# Fitting a minibinder to a DUF7674 domain-containing protein

The site on this DUF7674 domain-containing protein from Filimonas poses a problem of mixed chemistry. Its largely helical surface sets valines, leucine, isoleucines and tyrosines beside polar and positively charged groups. A binder must cover the greasy parts without stranding polar atoms away from water.

Target sequence: MNQYEVPALIAERIPELRDEIIEQPQPCNVNNAVHILANYTQKMCNAHDLLSIQKCMKLADRIYTRGNAAVQNAVVNVFVYSFSAFRLTCNKVEWRLLQAKMPINLYSAYVQQVLKSGI

Starting binder sequence: SIDEMFDLAFALGQNISNIAGAKYTKKLDFLEKQIENKVIEYEEFKRKIEEIENELDEEEEEEPEEFIEQMRKLLKLLKEALEKIEKEAKQ

Folding the sequences together gives this model.
């Protein structure tokens, strides 16, 4: 899966985001598309909708595992990098549940980012 | 914060237990209890992690390659988290 296929996949899997993706300058930048997904995930965190958060994590993992290097970098640098903000808007119980069910490739990337930041 | 690092280490231990199955569960359960209680025997903890890593090396041909790779990655991250916790505890 190349960087040009990611916006269409997000719009297909989360139809609520279709209009926002279409409004992007074309062709839609993969970083912008992943940012739209991260913002949607943040909204689900704010609403404490654990099922929707988990669906977003699964979609991001699918994009990562099937993506080329450019796509994988976008997922890590934009989506995984947003986990610190997701954590702050979840309570402690919610975040523990999310971490326990988080796709391993995403969680490994998150842990590496936290350890490198000196936190 | 050191509390955040303990939470991270605990979640790492649980993720490892989820994929490891019964073979490694007893060693991981002991380690997870130390992290949960925030009373860590660092040398013993590091040694037990190394024991698990050595067992993975012995089983590399018998287990799926993805499982071995995931276990090694998570165990390495757990060791790094513990080293940071130990360093902050000495300050």
């Amino acid at each position: 899966m190349n960087q040009y296929e990611v916006p269409a996949l997000i719009a297909e899997r989360i139809p609520e985001l279709r209009d926002e993706i279409i409004e992007q300058p074309q062709p839609c930048n993969v970083n912008n598309a992943v940012h739209i997904l991260a913002n949607y995930t943040q909204k689900m965190c704010n609403a404490h909708d654990l099922l929707s958060i988990q669906k977003c994590m699964k979609l991001a993992d699918r994009i990562y595992t099937r993506g080329n290097a450019a796509v994988q970098n976008a997922v890590v640098n934009v989506f995984v990098y947003s986990f610190s903000a997701f954590r702050l808007t979840c309570n402690k119980v919610e975040w523990r549940l999310l971490q326990a069910k988080m796709p391993i490739n995403l969680y490994s990337a998150y842990v590496q980012q936290v350890l490198k930041s000196g936190i | 914060s050191i509390d955040e690092m303990f939470d991270l280490a605990f979640a790492l231990g649980q993720n490892i237990s989820n994929i490891a199955g019964a073979k490694y569960t007893k060693k991981l359960d002991f380690l997870e209890k130390q992290i949960e209680n925030k009373v860590i025997e660092y040398e013993e903890f590091k040694r037990k992690i190394e024991e698990i890593e050595n067992e993975l090396d012995e089983e590399e041909e018998e287990e799926p390659e993805e499982f071995i790779e995931q276990m090694r990655k998570l165990l390495k991250l757990l060791k790094e988290a513990l080293e940071k916790i130990e360093k902050e505890a000495k300050q």

The binder has 91 residues and meets the target through helices 1 and 4. Every substitution is in the binder, and each mutant is built on and compared with the reference, the best design so far. All structures and binding effects here are computed estimates that await experimental confirmation.

## K73Y

Q: K73, in helix 4, rests against target S108. Could K73Y boost binding?

A: No, predicted binding falls. The mutant has no reliable docked position, so contacts cannot explain why. A rigid ring may fit here less easily than flexible lysine.

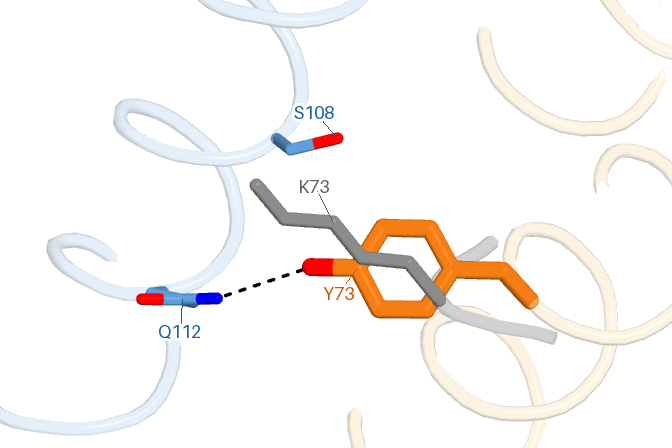
K73Y near target S108 and Q112, with the old side chain gray, the new one orange and target residues blue. Here and below, any dashes link polar atoms that lie close in one sampled model; the text goes by what most predictions agree on, which may be fewer bonds.

## S1A

Q: S1, at the binder's tip, grazes target I119. Following S1A, how does binding compare with the reference?

A: It is predicted to be comparable. Alanine makes no lasting contact, suggesting that this end contributes little. The reference keeps serine.

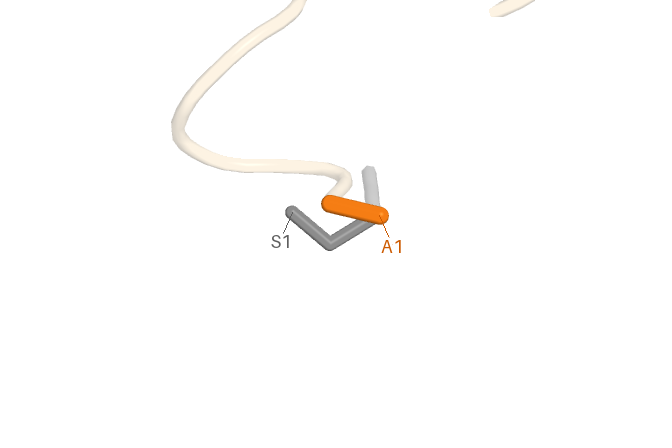
S1A, with no target residue close enough to be drawn.

## L77Y

Q: L77, in helix 4, lies against target S108, V111 and Q112. Can L77Y be regarded as beneficial?

A: No, it is predicted to be inconsequential and is not kept. Tyrosine meets target V111, Q112 and L115 and hydrogen-bonds to Q112. However, binder I19 and K73 lose contacts, and binder E4 trades its salt bridge for hydrogen bonds. Gains and losses may cancel.

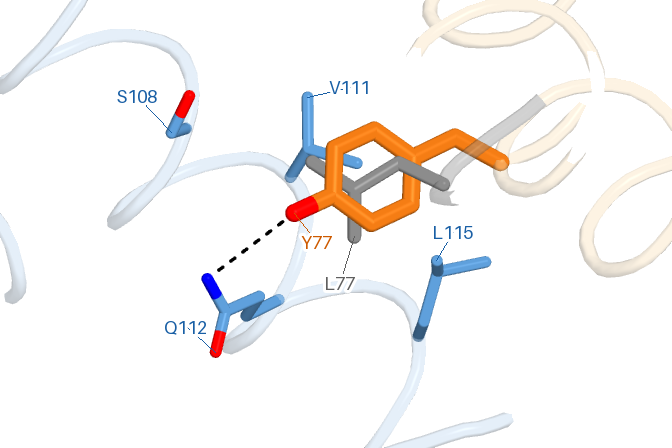
L77Y with target S108, V111, Q112 and L115.

## L12N

Q: L12, in helix 1, nestles against target Y107 and V111. Could L12N strengthen binding?

A: No, it likely reduces binding, and no convincing complex is predicted. A polar amide is probably a poor partner for this aromatic and aliphatic patch.

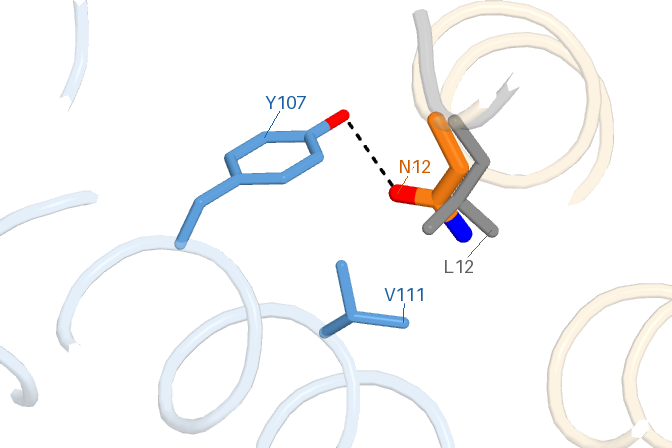
L12N with target Y107 and V111.

## L12R

Q: Following L12R, which replaces the same leucine against target Y107 and V111, how does the binder compare?

A: It is predicted to bind worse than the reference, with an uncertain placement. Burying arginine's charge in a greasy patch would be costly.

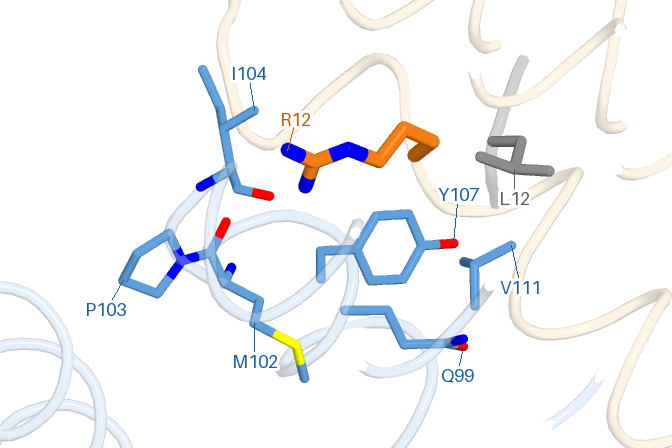
L12R with target Q99, M102, P103, I104, Y107 and V111.

## L12P

Q: Can L12P, at that same contact with target Y107 and V111, be considered beneficial?

A: No, it is predicted to be detrimental, leaving the docking unresolved. Proline can disrupt a helix and, like asparagine and arginine, probably fails to replace leucine's nonpolar packing. L12 stays.

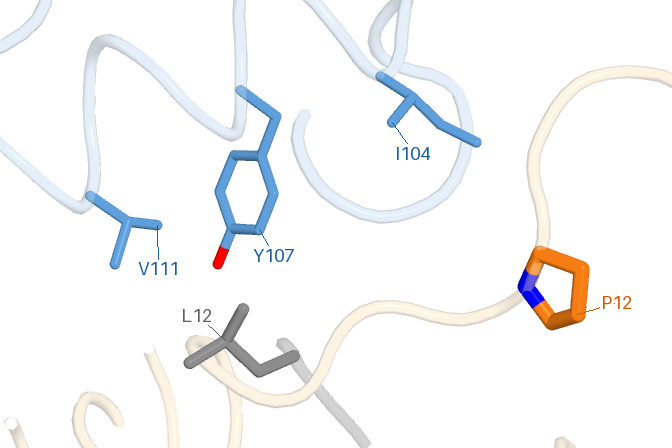
L12P laid onto the earlier design's pose, with target I104, Y107 and V111.

## F10I

Q: F10, in helix 1, only brushes target R96. Could F10I boost binding?

A: No, predicted binding stays level, and F10 remains. Isoleucine also just skims R96, while binder L8 gains contact with target L115. The ring appears unimportant in this design.

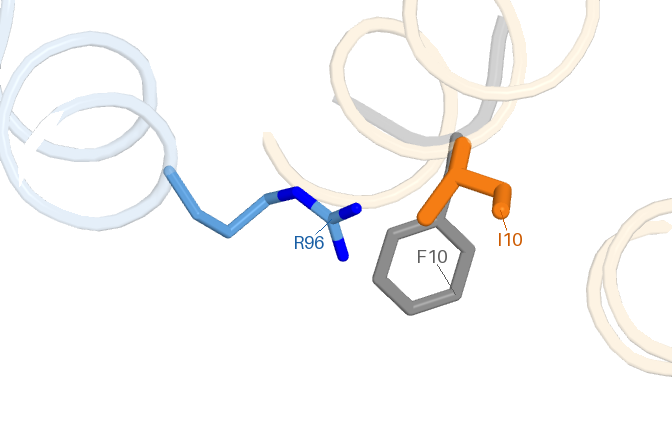
F10I beside target R96.

## M5S

Q: M5, in helix 1, leans on target L115. Following M5S, how does the binder fare?

A: It is predicted to bind worse than the reference and finds no dependable pose. Small, polar serine probably cannot cover L115 as methionine does.

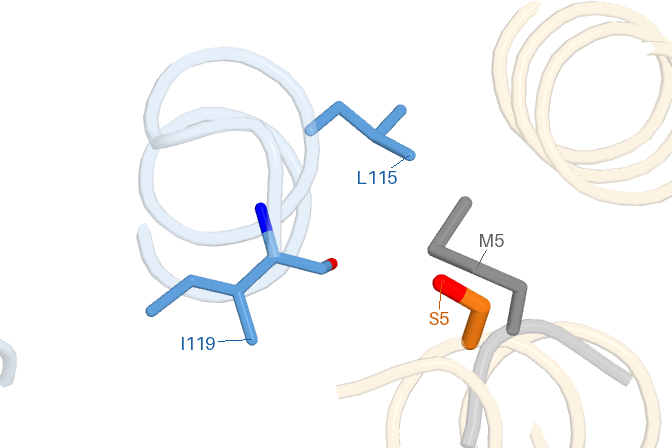
M5S with target L115 and I119.

## A11D/L77I

Q: A11, in helix 1, fits against target Q99 and Y107, while L77 touches target S108, V111 and Q112. Can A11D/L77I be regarded as beneficial?

A: No, the pair is predicted to be detrimental and is dropped. No clear binding arrangement emerges. Aspartate may bury a charge, and isoleucine's branching may alter the fit, but neither can be blamed individually.

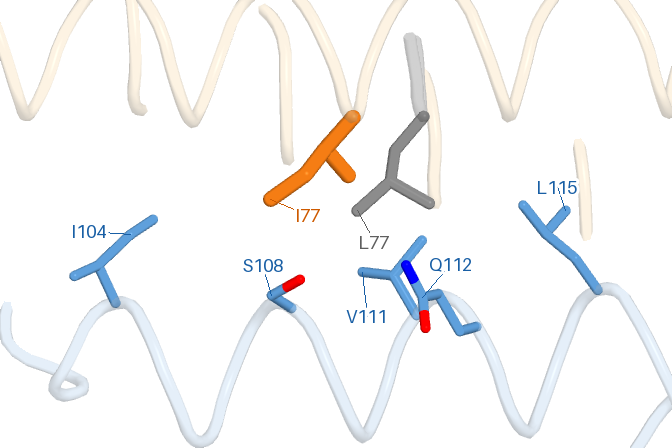
L77I, from the double mutant, with target I104, S108, V111, Q112 and L115.

## N15Q

Q: N15, in helix 1, contacts target Y107 and hydrogen-bonds to the backbone of target Q99. Could N15Q boost binding?

A: Yes, predicted binding improves, making this the new reference. Glutamine keeps both interactions and adds a hydrogen bond to the backbone of target M102. Its extra methylene probably lets the amide reach both partners. Binder E4 also gains packing against target R87.

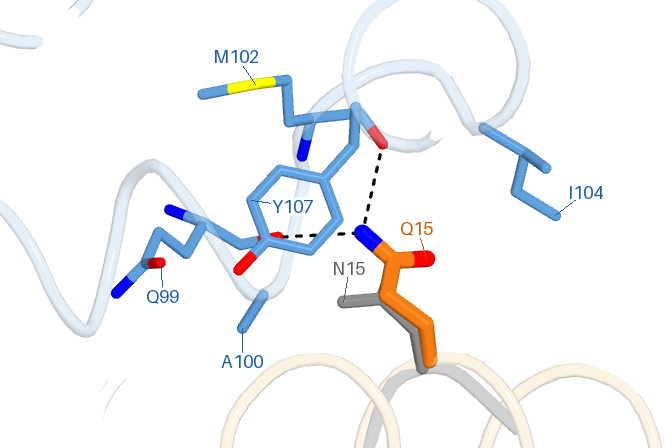
N15Q with target Q99, A100, M102, I104 and Y107.

## L8I

Q: L8, in helix 1, sits against target V111 and V114. Following L8I, how does the binder compare?

A: It is predicted to bind better and becomes the reference, N15Q/L8I. Isoleucine touches the same valines, and binder F10 now settles against target R96. A subtle improvement in shape is plausible, though the contacts do not establish it.

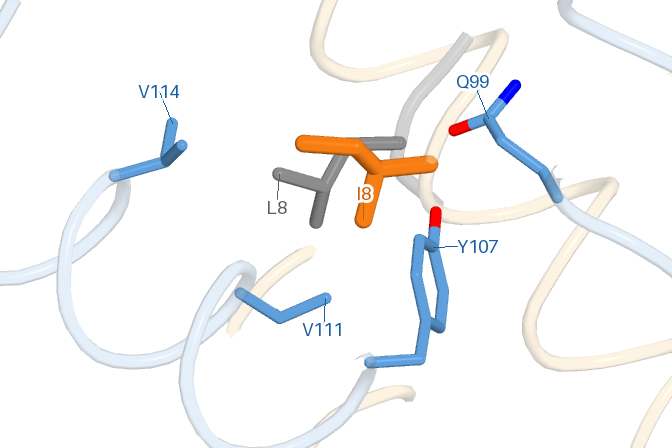
L8I with target Q99, Y107, V111 and V114.

## M5Q/A81Q

Q: M5 rests on target L115, which A81 in helix 4 only grazes. Can M5Q/A81Q be considered beneficial?

A: No, it is predicted to be detrimental and is discarded. Q5 merely skims target V114, and Q81 skims V111 and L115. Binder F10 loses its packing, and binder K84 shifts its backbone hydrogen bond from target L115 to V114. Poorer nonpolar cover of L115 would agree with M5S, but the two substitutions cannot be separated.

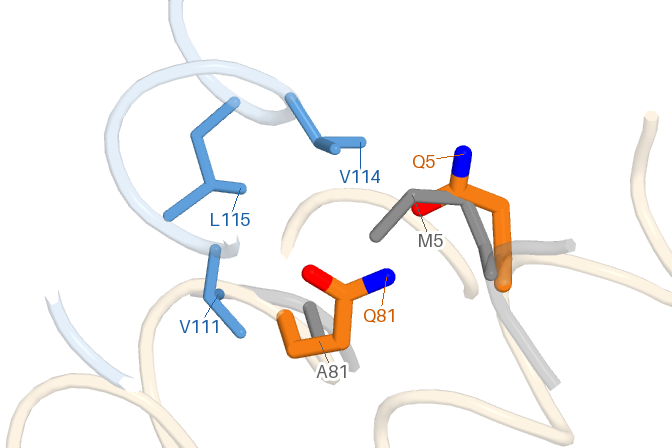
M5Q/A81Q with target V111, V114 and L115.

## K73Y with N15Q/L8I

Q: In this reference, K73 touches target S108 and also hydrogen-bonds to target N105. Could K73Y boost binding here?

A: No, predicted binding drops sharply, so lysine stays. Tyrosine still meets S108 but bonds to target Q112 instead of N105. Binder I19 leaves target I104, and binder E4 swaps its salt bridge for other contacts. L77Y causes similar shifts without a predicted penalty, so those alone are no explanation. Both K73Y mutants suggest that lysine's flexible, charged arm suits this polar edge better.

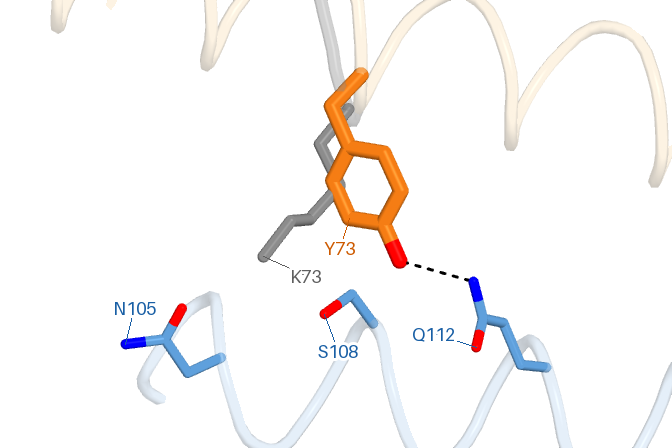
K73Y with target N105, S108 and Q112.

## E4V

Q: E4, in helix 1, forms a salt bridge with target R87. Following E4V, how does the binder compare?

A: It is predicted to bind better, and E4V joins the reference. Valine only lightly touches target R87 and V114, so contacts do not explain the gain. The salt bridge may not repay the cost of stripping water from glutamate.

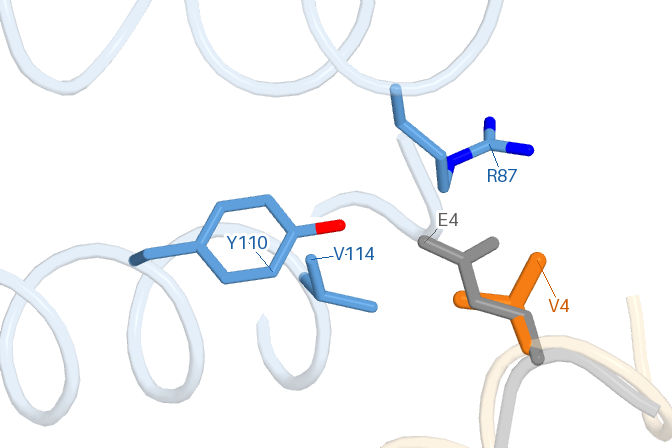
E4V with target R87, Y110 and V114.

## K27I/E80Q

Q: K27, in helix 2, has no stable target contact, while E80, in helix 4, lies against target L115. Can K27I/E80Q be regarded as beneficial?

A: Yes, it is predicted to be beneficial, and both are carried forward. I27 remains off the interface, and Q80 still meets L115. A neutral amide may suit that leucine better than a charge, or I27 may act through the binder's fold. Neither is tested alone.

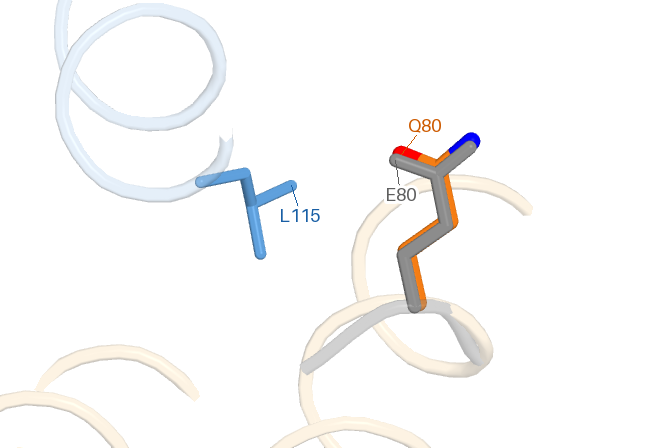
E80Q, from the double mutant, beside target L115.

## D7I

Q: D7, in helix 1, starts out in a salt bridge with target K92, but in this reference only brushes target R96 and Q99. Could D7I boost binding?

A: No, predicted binding falls steeply, and the substitution is rejected. Isoleucine retains only a faint contact with Q99. So small a contact change does not explain the loss, but aspartate may complement the nearby positive charges at a distance.

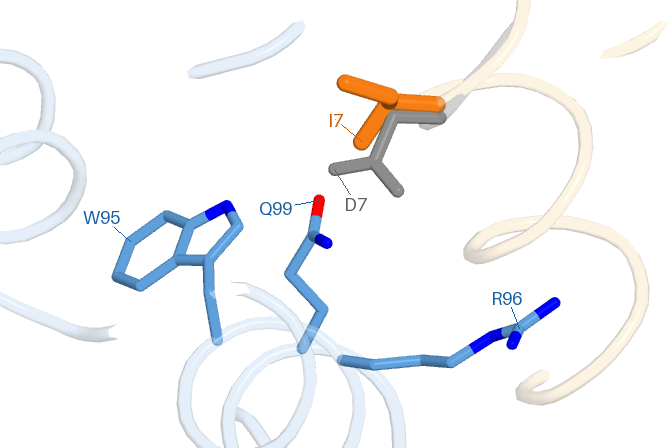
D7I with target W95, R96 and Q99.

## The best design

The best design carries E4V/L8I/N15Q/K27I/E80Q. It is predicted to bind far better than the starting binder, with a confidently modelled interface.

Final binder sequence: SIDVMFDIAFALGQQISNIAGAKYTKILDFLEKQIENKVIEYEEFKRKIEEIENELDEEEEEEPEEFIEQMRKLLKLLKQALEKIEKEAKQ

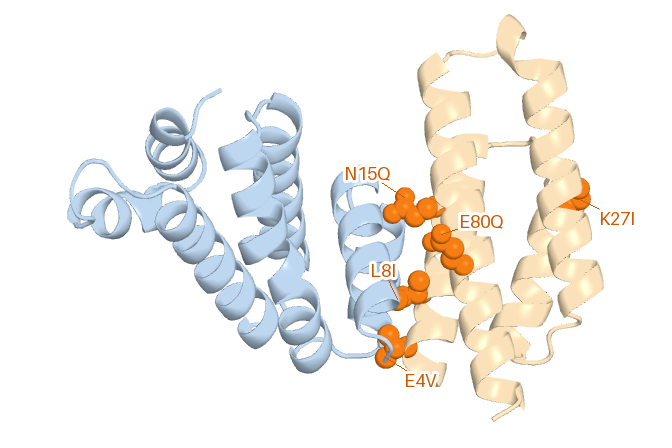
The whole final complex, with the target pale blue, the binder pale orange and side chains that differ from the start as orange spheres.

## What this target wants from a binder

The predictions favor a nonpolar core. Binder I8 covers target Y110, V111 and V114, L12 covers Y107 and V111, and M5 covers L115, with V4 against I119 and a small A11 against Q99 and Y107. Binder L77 lies on target S108 and V111, where tyrosine offers no net gain. Binder I19, Q70 and L74 surround target I104, while Q80 and K84 flank target L115.

Around that core, the predictions favor polar groups with suitable reach: binder Q15 for the backbone of target Q99 and M102, N18 for the backbone of A100, and K73 for N105. They also favor aspartate over isoleucine at binder position 7, near the target's basic residues, although the salt bridge from position 4 appears dispensable.

They argue against polar, charged or helix-breaking residues at binder position 12, serine at 5 and tyrosine at 73, and against the pairs A11D/L77I and M5Q/A81Q.